How does a small helical protein grip a surface that mixes greasy patches with charges of both signs? Nonpolar groups favor burial, but charged and polar groups give up water readily only when offered a partner. This site, on a polymerase nucleotidyl transferase domain-containing protein from the Bacteroidota/Chlorobiota group, posed that problem across a helix, a loop and a strand. All structures and binding changes here were computed, not observed in experiments.

Target: MENKEYIKPVELIKEYLAEQGINVSGLFLFGSRARGDNNPDSDYDLMIVVDKDFQQGEKRKLVSKIYKHLIENDSVLNIDLVIKPIEYYNWESQNIGFLSYSVKKEGILV

Starting binder, the first lead: NPKELAEIKRKMKIALRYIKAAKDPKEREKLKSKKSRRKIRRLLRYLRKHRDSGGEQIATIIDALIPVLLQVLKN

Structure prediction before any mutation:
């Protein structure tokens, strides 16, 4: 059975970031849910690749605002977010020691 | 540590139920009781006290939960 609990949170994330003027270059489901070896209680691991550079602390504040948006729409549970600037994603996805490498290899564009 | 994390997540789920209830006018009226307000205030204290115990992700979600839950009390 394919579990689609991530669909509403993903749409809410895209809508929120668009409202903030932030271009999403890619949004990927990764981890056990993408591989299909998850437990029913496993998180949905989402990587949000954006074309924005961040000043110190700015990324954490954005993640907090995204979670607040999800909370207000009853869609926060079991969602684990990682934001990556596109430049870091592109470089890291070529290097086996980085999370983005795994995302490029086995992530699902959502 | 795993037992503490599970309890924190349980409390977060309770907070989400209050926030959801506050969106329905009929349920929101029930939340105005002194008993409900006291339970919500205790939940806020718990979340503040244990904010750092579940890791950075949990702390970030708790930081987002607190102002929304405070607004429920102000209705």

The binder met the target through its first and fourth helices. Mutations always refer to binder positions.

## Candidate 1: L16->K and E56->G

This pair ranked level with the current lead. In the first helix, L16 had packed against target I71, V76 and L77; lysine kept V76 and hydrogen-bonded to the L77 backbone. In the fourth, glycine gave up E56's salt bridge to target R60. Either neither original side chain was essential, or new contacts offset the losses.

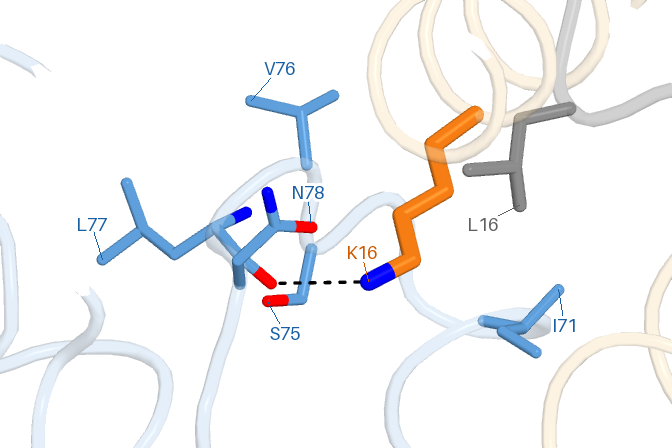
L16->K near target I71, V76 and L77, with the old side chain gray, the new one orange and target residues blue. These views use one predicted model apiece and draw its polar contacts as dashes; the text goes by what most predictions agree on, which may be fewer bonds.

## Candidate 2: L65->I and V68->Q

Computed binding went down. These fourth-helix residues had rested on target I71 and K68, respectively, and the variant could not be placed reliably. Isoleucine's branching near the backbone or glutamine's polarity may have disturbed that packing.

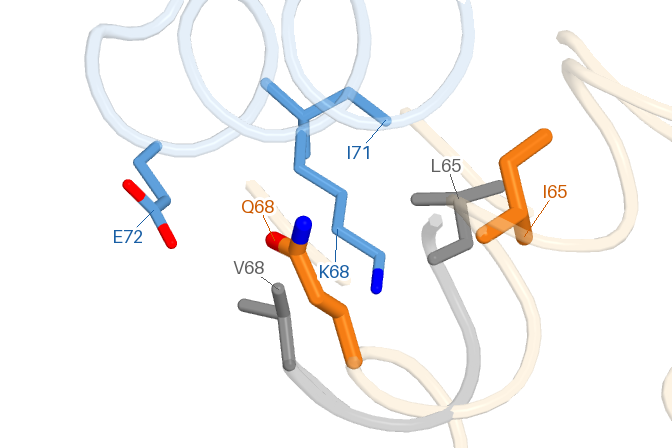
L65->I and V68->Q beside target K68, I71 and E72.

## Candidate 3: Q57->H

Histidine left predicted binding about unchanged. Q57, early in the fourth helix, had hydrogen-bonded to the backbone of target I79 and lain against D80. Histidine stayed against D80 and bonded to both it and target Y67, apparently an even exchange of polar contacts.

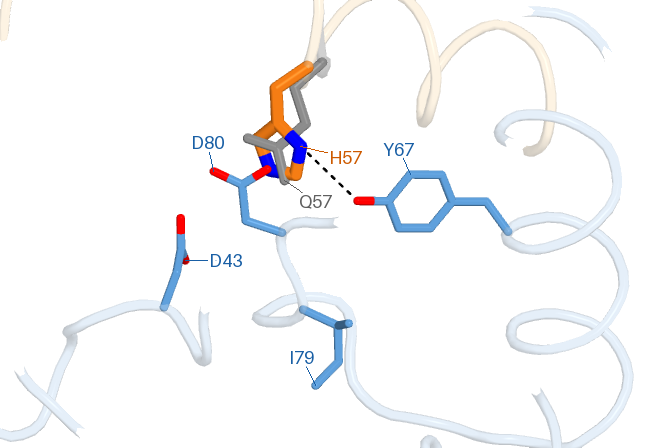
Q57->H among target Y67, I79 and D80.

## Candidate 4: K20->L

This mutation was predicted to impair binding. Leucine could not reproduce the salt bridge from the first helix to target D74, and no dependable pose emerged. Yet candidates 1 and 3 had lost that bridge harmlessly, as binder K23 took it up, so its loss alone was an incomplete explanation.

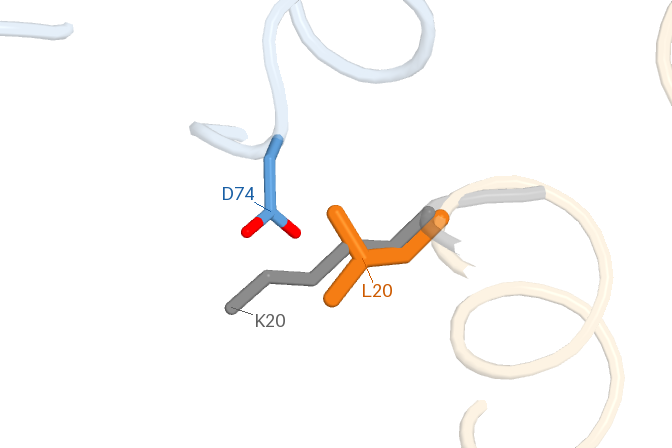
K20->L next to target D74.

## Candidate 5: N75->Q

The ranking hardly moved. Neither amide, at the binder's C-terminal end, made lasting contact with the target.

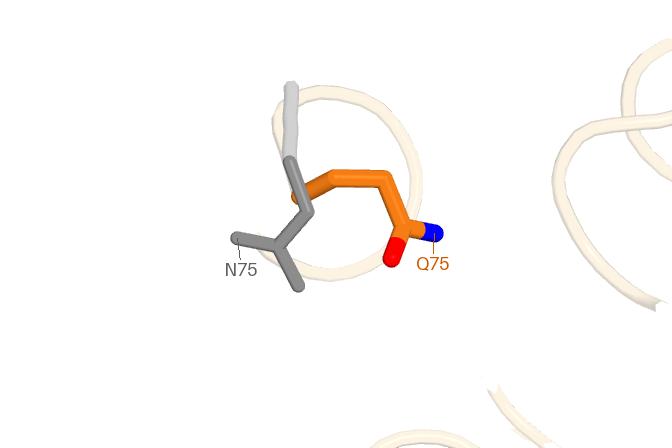
N75->Q, with no target residue near enough to draw.

## Candidate 6: Q57->F

Phenylalanine ranked worse, and the binder's placement became uncertain. Unlike glutamine or histidine, its side chain could offer no hydrogen bond near target I79 and D80, suggesting that this spot needed a polar group.

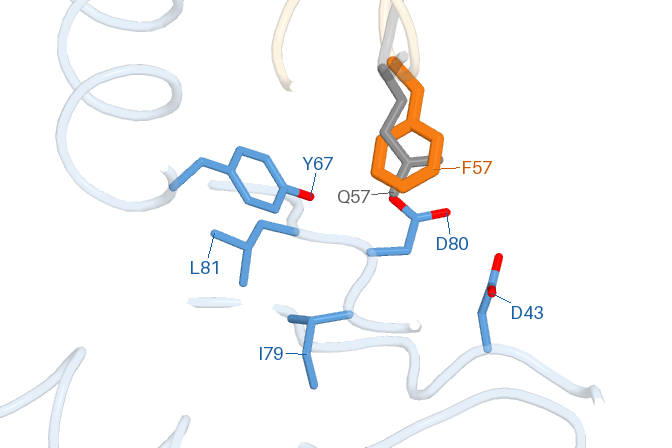
Q57->F near target Y67, I79 and D80.

## Candidate 7: E56->F and Q57->R

Computed binding held roughly steady. F56 lay against target R60 in place of the salt bridge, while R57 stayed against target D80 and paired with D43. As in candidate 1, the charge at position 56 looked dispensable.

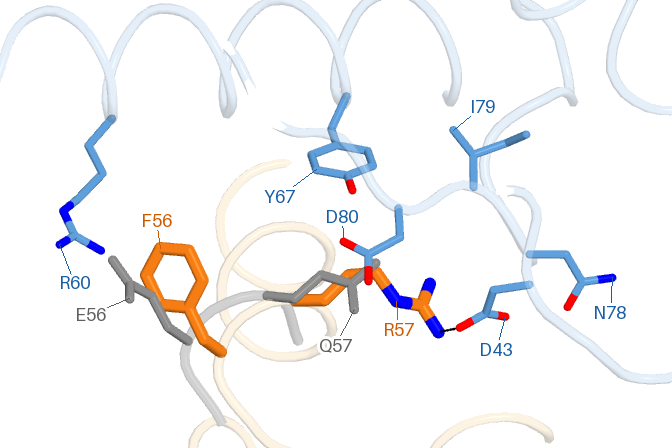
E56->F and Q57->R around target D43, R60 and D80.

## Candidate 8: T60->L and I61->K

Together these were predicted to improve binding greatly, and the variant became the current lead. In the fourth helix, T60 had touched target V63, S64 and Y67; leucine covered R60, V63 and Y67 with a larger nonpolar surface. I61 had touched only target Y67. Lysine kept that contact, added V76, hydrogen-bonded to the backbones of L77 and I79, and formed a salt bridge with D80. Binder Q57 switched its backbone bond to target L81.

Lysine plausibly suited this spot because its hydrocarbon stem could lie on a ring while its charged tip reached several oxygens. The credit, however, belonged to the pair.

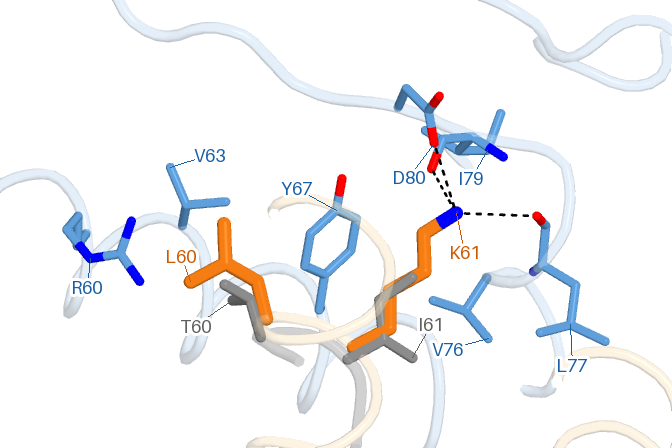
T60->L and I61->K with target R60, V63, Y67, L77, I79 and D80.

## Candidate 9: K13->Y and L16->Y

The two tyrosines ranked alongside the current lead. Position 13 lost its contact with target L77, whereas Y16 lay along the target loop and hydrogen-bonded to the backbones of D74 and S75. This stretch of the first helix again seemed tolerant.

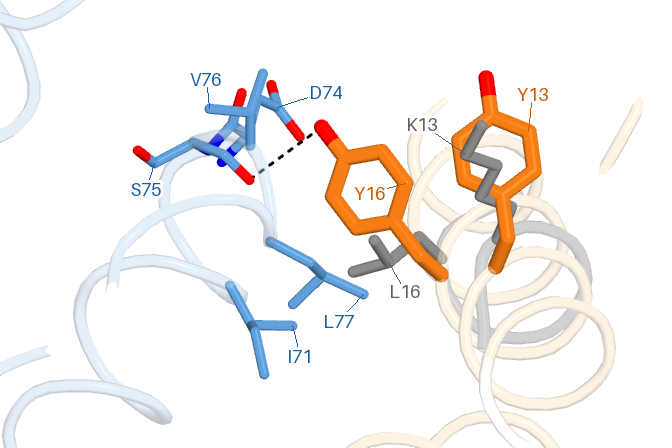
K13->Y and L16->Y by target D74, S75 and L77.

## Candidate 10: R51->E and K61->M

Computed binding fell sharply. R51, in the third helix, had sat near the like charge of target R60; glutamate removed that repulsion but found no stable partner. Methionine still touched target Y67 but lost lysine's backbone bonds and its bridge to D80, the likelier cause of the drop.

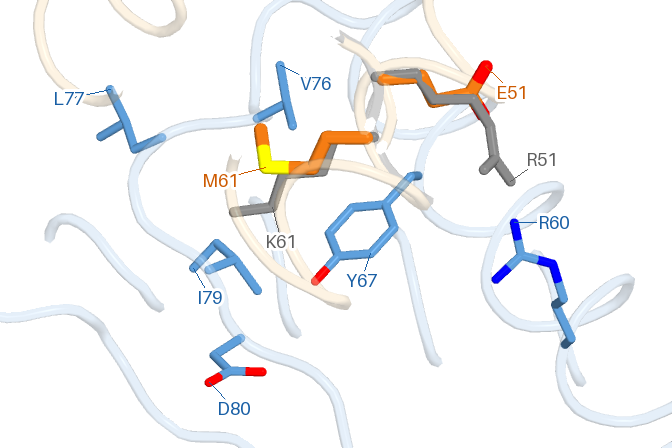
R51->E and K61->M with target R60, Y67, I79 and D80.

## Candidate 11: L60->F and L65->Y

This combination ranked worse. F60 kept target R60 and V63 but traded Y67 for K59, while Y65 remained on target I71. The binder shifted, and its L16 came away from target I71 and L77. One or both rings may have been too bulky for the previous fit.

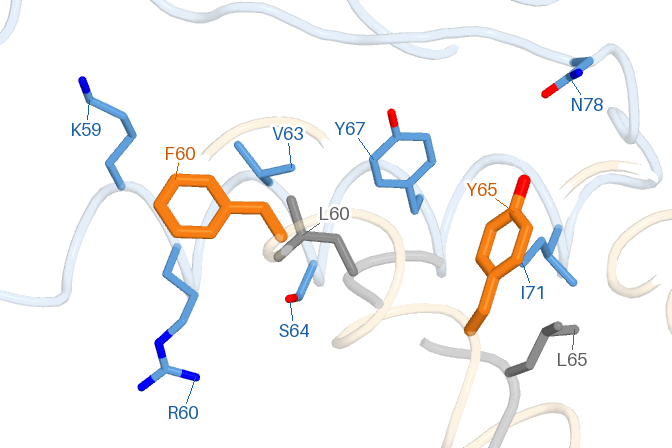
L60->F and L65->Y near target K59, R60, V63, Y67 and I71.

## Candidate 12: A64->G

Glycine was predicted to improve binding, and this variant took over as the current lead, retaining L60 and K61. Alanine, midway along the fourth helix, had pressed on target Y67 and K68; glycine only grazed S64, K68 and I71. Meanwhile, binder P67 gained contact with target K68, and binder V68 with target E72. Glycine usually destabilizes a helix, but removing a methyl group here may have let the two helices settle together.

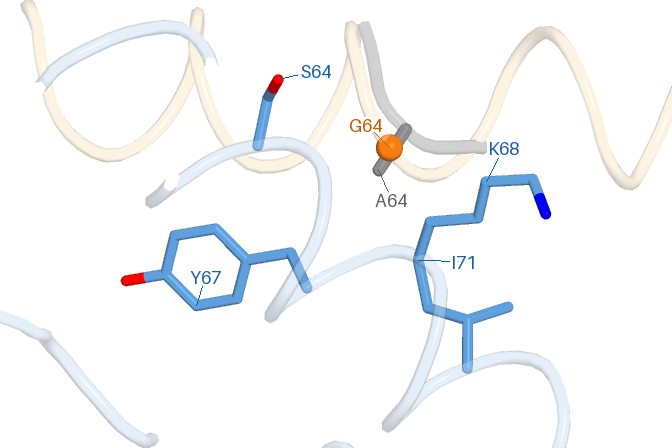
A64->G facing target S64, Y67, K68 and I71.

## Candidate 13: L16->R and K61->L

The pair ranked far worse. Arginine merely brushed target I71, where L16 had packed. L61 kept target Y67 but lost the I79 backbone bond and the D80 bridge, and binder Q57 let go of target L81. Position 16 had accepted other substitutions, so the missing lysine was again the stronger suspect, though it was never changed alone.

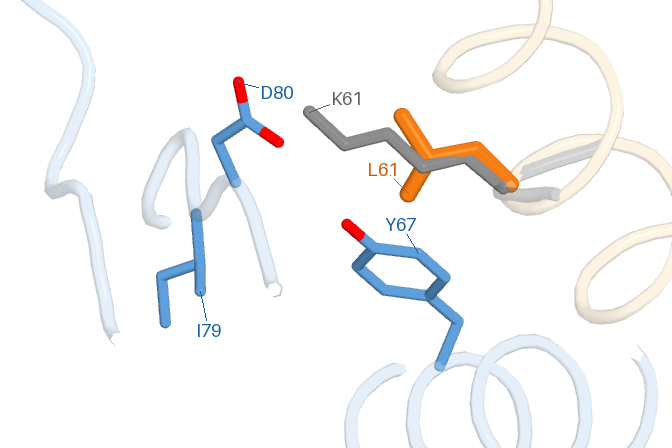
K61->L beside target Y67, I79 and D80.

## Candidate 14: Q57->K and L60->F

These mutations were predicted to impair binding. K57 gained a salt bridge to target D80 but gave up hydrogen bonds to Y67 and the L81 backbone, and it may have competed with binder K61 for that acid. F60 touched the same residues as leucine. Both candidates carrying F60 had now ranked worse, although each included a second mutation.

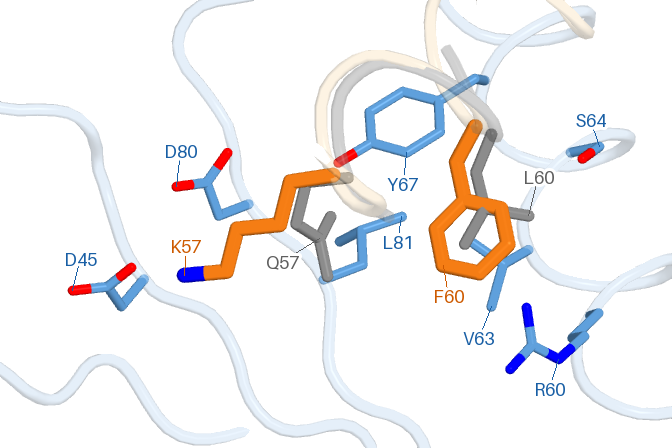
Q57->K and L60->F with target R60, V63, Y67, D80 and L81.

## Candidate 15: P67->K

Computed binding dropped steeply. Like proline, lysine lay against target K68, but binder L16 lost target I71 and binder L60 lost target R60. Adjacent positive charges may have repelled, or proline may have shaped the fourth helix to fit.

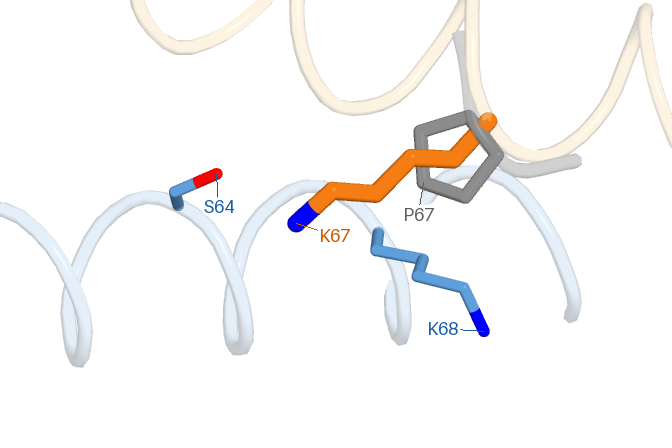
P67->K opposite target S64 and K68.

## Candidate 16: V68->Y

Tyrosine was predicted to impair binding severely. It kept valine's packing on target I71 and E72 and even hydrogen-bonded to E72. However, three other binder contacts disappeared: I19 with target I71, K23 with target D74, and P67 with target K68. Despite new contacts along the first helix, the large ring apparently unsettled the fit.

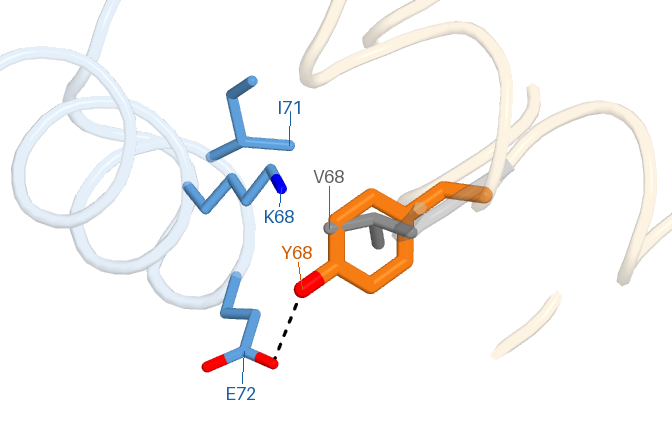
V68->Y against target K68, I71 and E72.

## Candidate 17: Q57->E and L65->P

The variant ranked much worse and had no trustworthy pose. Glutamate put a negative charge where Q57 had lain against target D80, while proline replaced a leucine packed on target I71 and could have distorted the helix. Either might account for the result.

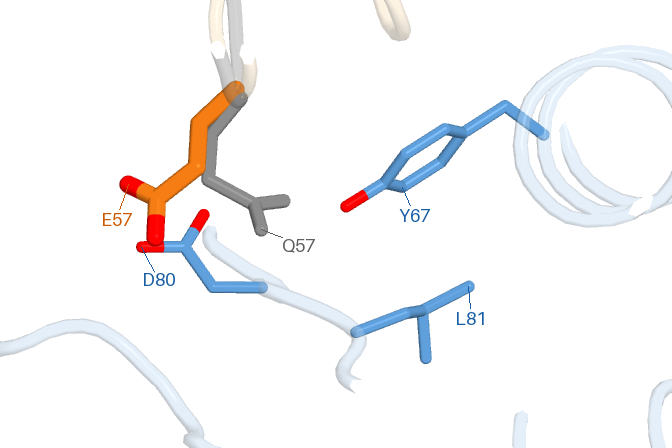
Q57->E overlaid on the earlier design's pose, near target Y67, D80 and L81.

## What the target asks of a binder

The best design was candidate 12, carrying T60->L, I61->K and A64->G. It ranked far better than the starting binder, with a confidently predicted interface.

Final binder: NPKELAEIKRKMKIALRYIKAAKDPKEREKLKSKKSRRKIRRLLRYLRKHRDSGGEQIALKIDGLIPVLLQVLKN

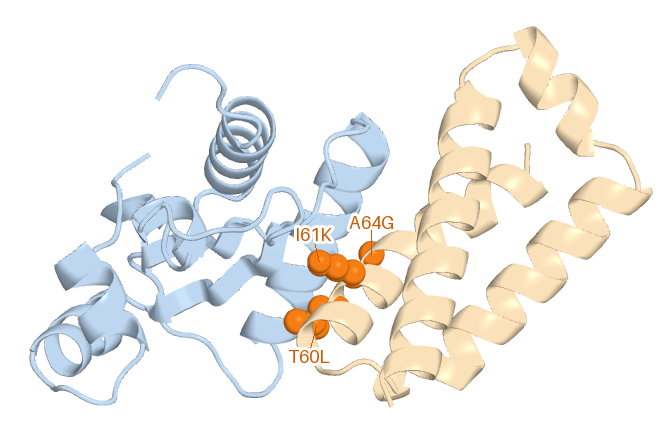
The final complex, target pale blue and binder pale orange, with side chains that differ from the start as orange spheres.

The predictions favored an interface carried mainly by the binder's fourth helix: leucine at 60 against target V63 and Y67, lysine at 61 reaching target D80 and the I79 backbone, and a hydrogen-bonding residue such as glutamine at 57. Farther along, they favored glycine at 64, proline at 67 and compact valine at 68 against the target helix. Binder L16, I19 and L65 helped cover target I71, while binder K23 paired with target D74. Binder positions 13, 16, 56 and 75 appeared more forgiving.

The predictions disfavored leucine at 20, phenylalanine at 57, lysine at 67 and tyrosine at 68. Evidence from paired mutations also argued against an uncharged residue at 61, phenylalanine at 60 and replacing L65.